Scientist: The target is a co-chaperone DjlA N-terminal domain-containing protein from Gammaproteobacteria: MLKSVRRFFDQNIKSVSGERHGELPERALQLATASLLVEVSRADFHINAEEREAVVNAVEHMFSLSHQETREIVELAESEIDDATSLYEFTRLVNDHFDYEQKLKIVELLWRVCYADLDKDKYEEHLIRKISDLIYVTHSDFVRMRHRVETQ

The starting design is an 84-residue minibinder: GLSPREQVIENFRRMARAVREIRREGLFQEARFLFFLAALFYEIYLSKFRRGASEERLARVTRAQADIVEEQAEEFRREARAAQ

Predicted structure:
């Protein structure tokens, strides 16, 4: 799933490399978001045909896509073989597109998810640490973001 | 009501809706940030799913994720209004 999203961004970002920095074409954003929703519905729950059609219709409605655009997105998502998506490849995209303050916000929000789940475990803390390392957030800022969430 | 599996799907729909709405309001950088956040939240969901988390726990985690994305979108809206 993240491999599909990464490939989509690479294709669309590279094809529009002459555009202004930091801007994502509206169609590319809509397709990437719709692809993510389709992949969640397909890959993790063994979608039957009725459920698949419901997801496709929801994507069309939410993003105001044509039927052909939606078919293209679904075909792209369905062409992905289930693959263990490396956090390294996703965090590379984060590094390419966000400044340090935005990375700090990402780490803060990851901590918020961690503390919102009553079943906190050490695995989630290690995952947030791994992500923070991969996006080059300093250890002191990683701890600072955790403390900020803890005092909320 | 919705099953835990249906709740997970709805929670990701909430995240997608938040991104779309922010973009339609002209907040393009903010929409890009929210999209990357949602994609990262999906990776966390997959990690928990692969580690055998129950469907009920997955529904709770994705609900928290959707709540956070929607809250961040509203914060972006407030910041944009304050800059007018």
């Amino acid at each position: 799933m993240l491999k599909s999203v990464r490939r989509f961004f690479d294709q669309n970002i590279k094809s529009v490399s002459g555009e202004r920095h930091g801007e994502l074409p509206e169609r590319a954003l809509q397709l990437a978001t719709a692809s993510l929703l389709v992949e969640v519905s397909r890959a993790d729950f063994h979608i039957n045909a009725e459920e698949r059609e419901a997801v496709v219709n929801a994507v069309e409605h939410m993003f105001s896509l044509s039927h052909q655009e939606t078919r293209e997105i679904v075909e792209l998502a369905e062409s992905e073989i289930d693959d263990a998506t490396s956090l390294y490849e996703f965090t590379r995209l984060v590094n390419d597109h966000f400044d340090y303050e935005q990375k700090l916000k990402i780490v803060e929000l990851l901590w918020r998810v961690c503390y919102a789940d009553l079943d906190k475990d050490k695995y989630e803390e290690h995952l947030i640490r791994k992500i923070s390392d991969l996006i080059y957030v300093t250890h002191s800022d990683f701890v600072r973001m955790r403390h900020r969430v803890e005092t909320q | 009501g919705l099953s835990p599996r249906e709740q997970v799907i709805e929670n990701f729909r909430r995240m997608a809706r938040a991104v779309r709405e922010i973009r339609r309001e002209g907040l393009f950088q903010e929409a890009r940030f929210l999209f990357f956040l949602a994609a990262l939240f999906y990776e966390i969901y997959l990690s928990k799913f692969r580690r055998g988390a129950s469907e009920e726990r997955l529904a709770r985690v994705t609900r928290a994720q959707a709540d956070i994305v929607e809250e961040q979108a509203e914060e972006f809206r407030r910041e944009a209004r304050a800059a007018q």

How does it sit on the target?

Colleague: Its second helix lays Phe33, Phe35, Phe36 and Phe41 against a largely hydrophobic target surface. The first helix covers target Val40 and Met62, while the third forms salt bridges with target residues including Arg112 and Asp117. All structures and binding outcomes here are computed predictions, not measurements.

Scientist: What do the binder substitutions Q29T and F36M do?

Colleague: The design ranks about the same, so neither is kept. Binder Thr29 only grazes the target. Met36 keeps target Phe98 but trades Phe9 and Phe90 for Leu93, suggesting that a flexible hydrophobic chain can stand in for the ring.

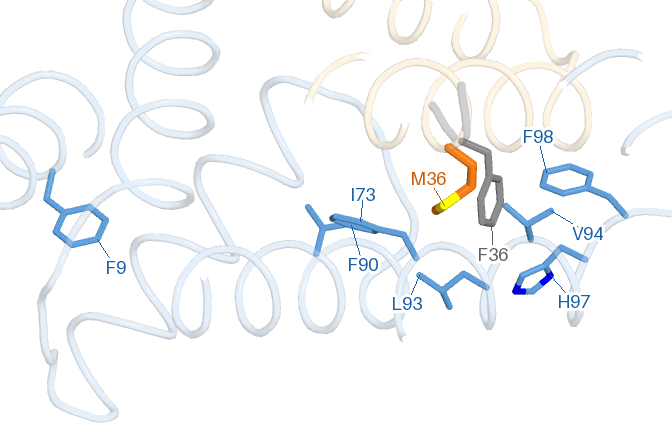
F36M is shown with the old side chain gray, the new one orange and target residues, including Phe90, Leu93 and Phe98, blue. These views use one predicted model apiece and draw its polar contacts as dashes; the text goes by what most predictions agree on, which may be fewer bonds.

Scientist: And A16Y with Q72H?

Colleague: The predicted effect is neutral. Like alanine, Tyr16 touches target Thr33, but it meets Leu36 instead of Met62. Binder position 72 shifts from target Leu109 to Lys105. The starting design stays.

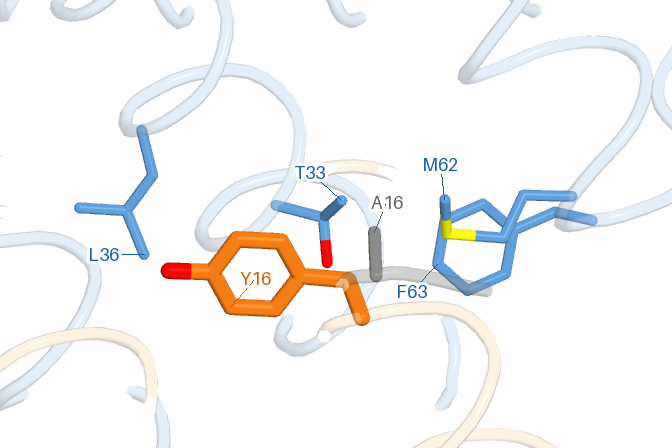
A16Y is shown beside target Thr33, Leu36 and Met62.

Scientist: What about L37Y and Q72W?

Colleague: The ranking hardly moves, and both are dropped. Tyr37 adds a hydrogen bond to the backbone of target Leu109, and Trp72 adds contact with target Lys105. Binder Phe41 and Ile68 lose some packing nearby, possibly offsetting those gains.

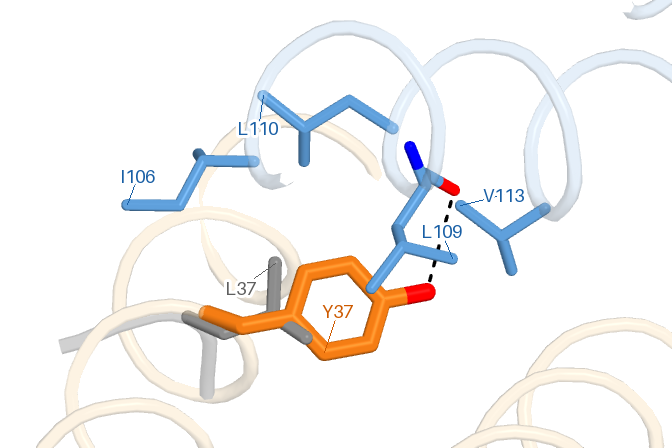
L37Y is shown near target Leu109 and Leu110.

Scientist: How do Y42D and F49R fare?

Colleague: This design ranks better and becomes the best so far. Where Phe49 rested against target Asp44, Arg49 hydrogen-bonds to the target backbone at Glu39 and Arg42. Binder Asp42 loses tyrosine's contacts with target Met1 and Val40 and sits near the like-charged Glu39. The arginine may outweigh that cost, but neither substitution is tested alone.

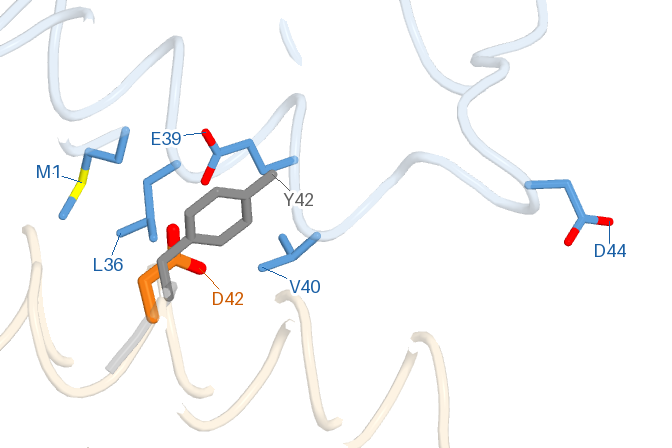
Y42D is shown among target Met1, Leu36, Glu39 and Val40.

Scientist: From there, what about F12L and K48R?

Colleague: They rank level with the best design so far and are not kept. Leu12 loses phenylalanine's contacts with target Leu36 and Val40. Arg48 preserves lysine's positive charge and its salt bridges to target Asp117 and Glu124.

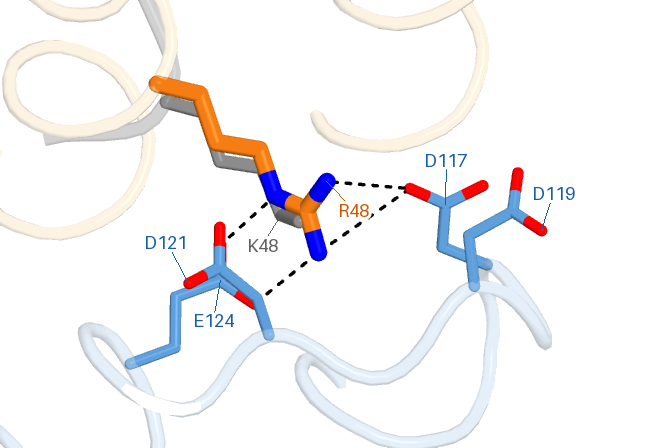
K48R is shown beside target Asp117 and Glu124.

Scientist: And F41R alone?

Colleague: The predicted effect is strongly negative, so Phe41 stays. Its ring lies against target Leu109, Leu110 and Val113, a greasy patch where burying a charge is probably costly. The arginine variant cannot be placed reliably, so its contacts are unknown.

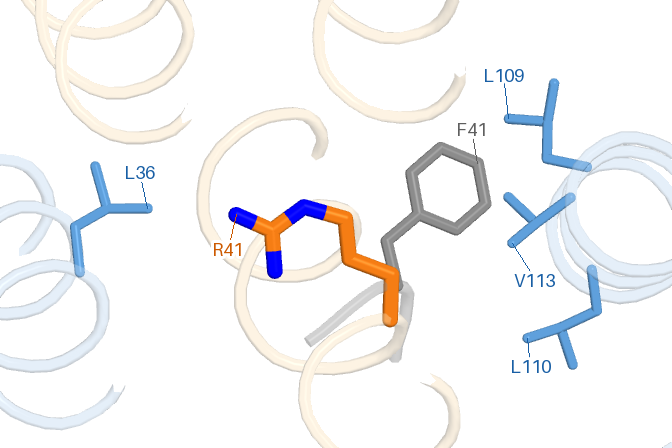
F41R is shown with target Leu109, Leu110 and Val113.

Scientist: What happens with R20E and D42Y?

Colleague: The design ranks better, and both carry forward. The restored Tyr42 covers target Leu2, Leu36, Glu39 and Val40, presumably also relieving aspartate's charge repulsion. Glu20 exchanges arginine's hydrogen bond to the backbone of target Met62 for one to Gln30. Either substitution could contribute.

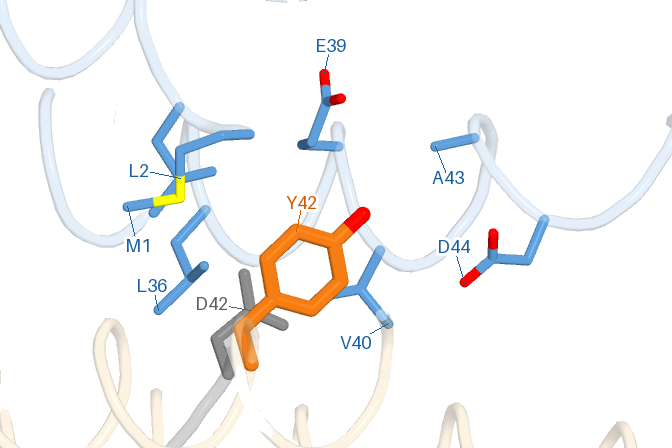
D42Y is shown among target Leu2, Leu36, Glu39 and Val40.

Scientist: How about V19Y with R51G?

Colleague: That pair ranks far worse and is discarded. The bulkier Tyr19 meets target Leu29 where valine met Thr33, and Gly51 gives up arginine's contact with target Tyr123. Crowding at the first site or a loosened helix at the second might be responsible.

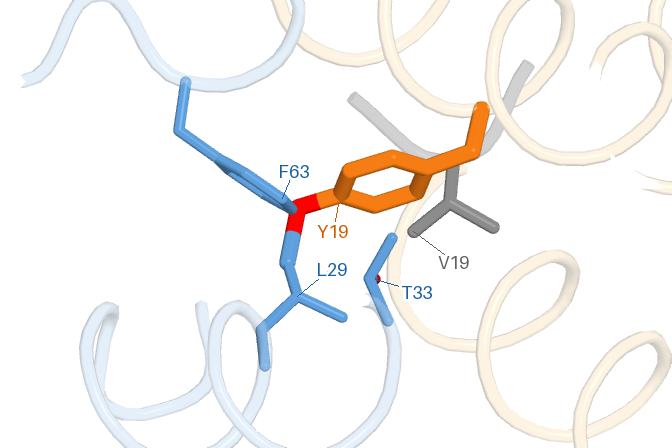
V19Y is shown near target Leu29 and Thr33.

Scientist: And F12I with R13K?

Colleague: The predicted effect is negative, so neither stays. Ile12 still touches target Val40, but Lys13 only brushes target Leu37, whereas arginine lay against both Leu37 and Met62. Keeping the charge apparently does not guarantee keeping the packing.

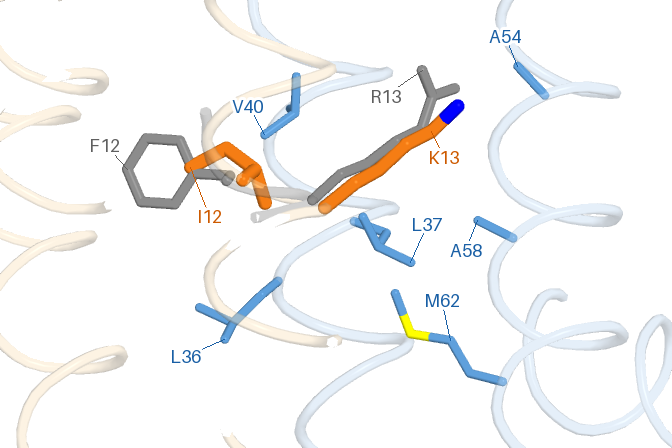
F12I and R13K are shown with target Leu37, Val40 and Met62.

Scientist: What does R32L do?

Colleague: It ranks better, giving a new best design so far. Leu32 retains contact with target Phe9 and His97, although arginine's hydrogen bond to His97 is gone. This lone substitution earns the credit, probably because the aromatic surroundings suit a hydrophobic side chain better than a charged one.

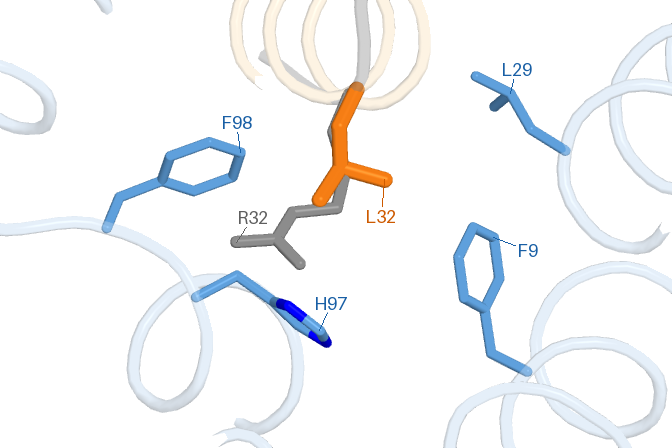
R32L is shown beside target Phe9, His97 and Phe98.

Scientist: What about R13K with F33P?

Colleague: The predicted effect is large and negative, and both are dropped. Binder Phe33 spans target Phe98, Gln102, Lys105 and Ile106, while proline keeps only Phe98 and may distort the helix. Lys13, which trades target Ala58 for Met62, could share the blame.

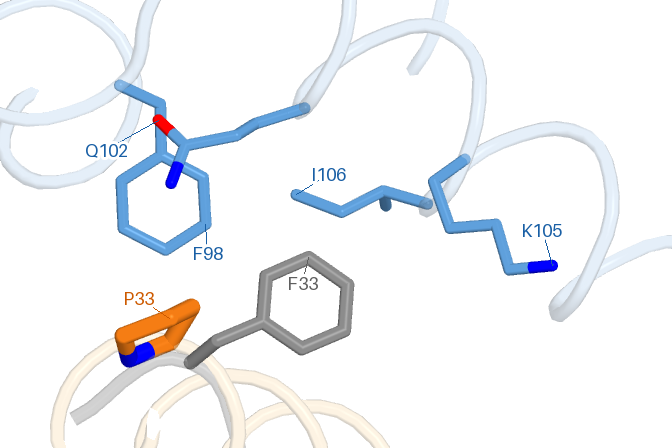
F33P is shown with target Phe98, Gln102, Lys105 and Ile106.

Scientist: And F28Y with F36A?

Colleague: This design ranks better, so both are kept. Tyr28 retains target Glu26 but loses Pro25 and Leu29. Ala36 only skims the target, where phenylalanine pressed against Phe90, Leu93, His97 and Phe98. Contacts shift elsewhere, including a new hydrogen bond from binder Arg5 to the backbone of target Val40, but they do not clearly explain the gain.

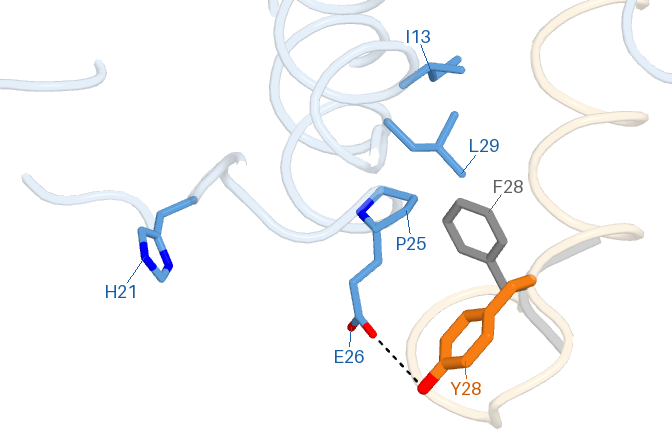
F28Y is shown near target Pro25, Glu26 and Leu29.

Scientist: How do R23A and Y42K compare?

Colleague: They rank worse and are set aside. Ala23 loses arginine's salt bridge to target Glu26. Lys42 gains one to target Glu39 but surrenders tyrosine's packing against Met1, Leu36 and Val40. The new charge pairing seems insufficient to cover the combined losses.

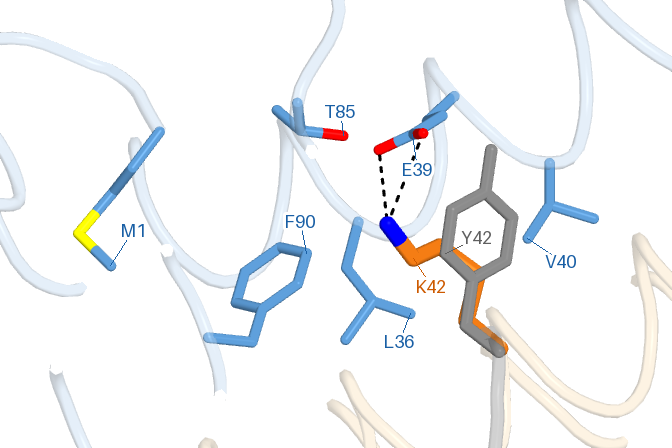
Y42K is shown among target Met1, Leu36, Glu39 and Val40.

Scientist: What about K48E and R60N?

Colleague: The ranking is essentially unchanged, and neither is adopted. Both remove salt bridges to target Asp117, and Glu48 now faces like charges on target Asp121 and Glu124. Binder Arg57 picks up a bridge to target Glu124, which may compensate.

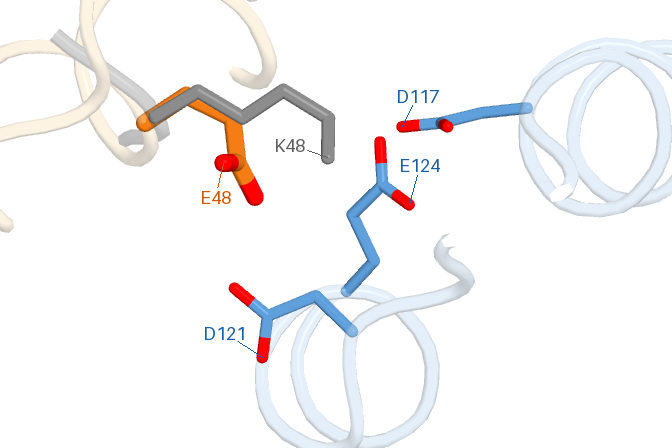
K48E is shown beside target Asp117, Asp121 and Glu124.

Scientist: And S47D with R51M?

Colleague: The predicted effect is neutral, leaving the best design so far in place. Asp47 rests against target Leu127, which serine only grazed. Met51 loses arginine's salt bridge to target Asp121 but, unlike the earlier glycine, retains Tyr123. That hints that packing matters more than charge here.

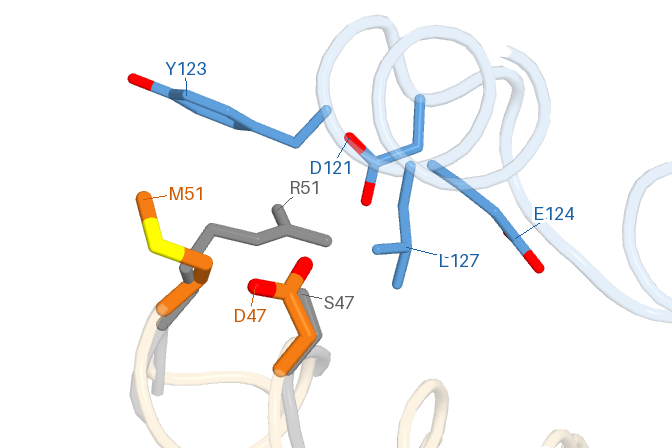
S47D and R51M are shown with target Asp121, Tyr123 and Leu127.

Scientist: What does R24E do?

Colleague: It ranks about the same and is not kept. Arginine hydrogen-bonds to target Ser64 and the backbone of Met62, whereas glutamate makes no lasting contact, so those bonds appear dispensable.

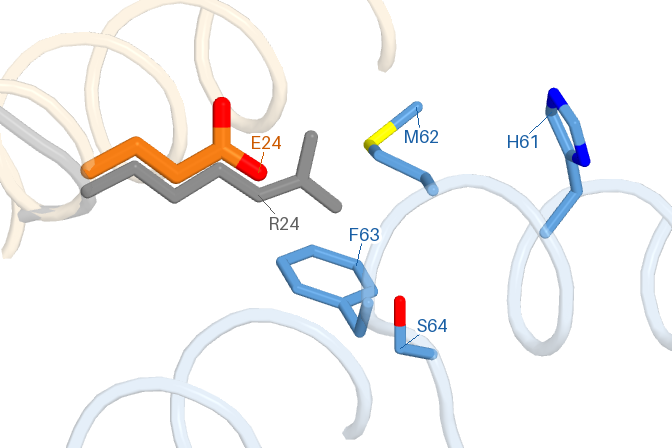
R24E is shown near target Met62 and Ser64.

Scientist: Which design is best overall?

Colleague: The one carrying R20E, F28Y, R32L, F36A and F49R, with Tyr42 restored. It ranks far better than the start, and its interface is predicted with confidence. Its sequence is: GLSPREQVIENFRRMARAVEEIRREGLYQEALFLFALAALFYEIYLSKRRRGASEERLARVTRAQADIVEEQAEEFRREARAAQ

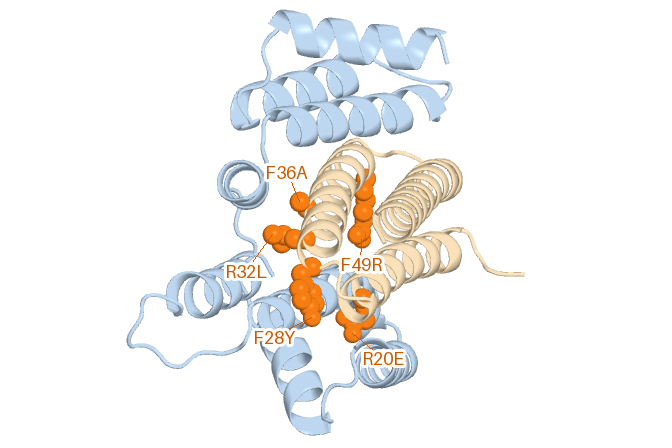
The final complex is shown with the target pale blue, the binder pale orange and side chains that differ from the start as orange spheres.

Scientist: So what does this target want from a binder?

Colleague: The predictions favor a hydrophobic face on the second helix. The clearest evidence is for binder Phe41 against target Leu109, Leu110 and Val113, and binder Leu32 beside target Phe9 and His97. Binder Phe33, Phe35 and Tyr42 extend that face, while position 36 can be small.

Around it, the favored design has a compact valine at binder position 19 and long side chains at 13, 23 and 51, reaching target Leu37, Glu26 and Tyr123 respectively, though that evidence comes from paired substitutions. Positive charges at binder positions 24, 48 and 60 seem optional.

The predictions argue most directly against arginine at binder position 41. Less certainly, they disfavor proline at 33, lysine at 13 or 42, and a bulky ring at 19 combined with glycine at 51.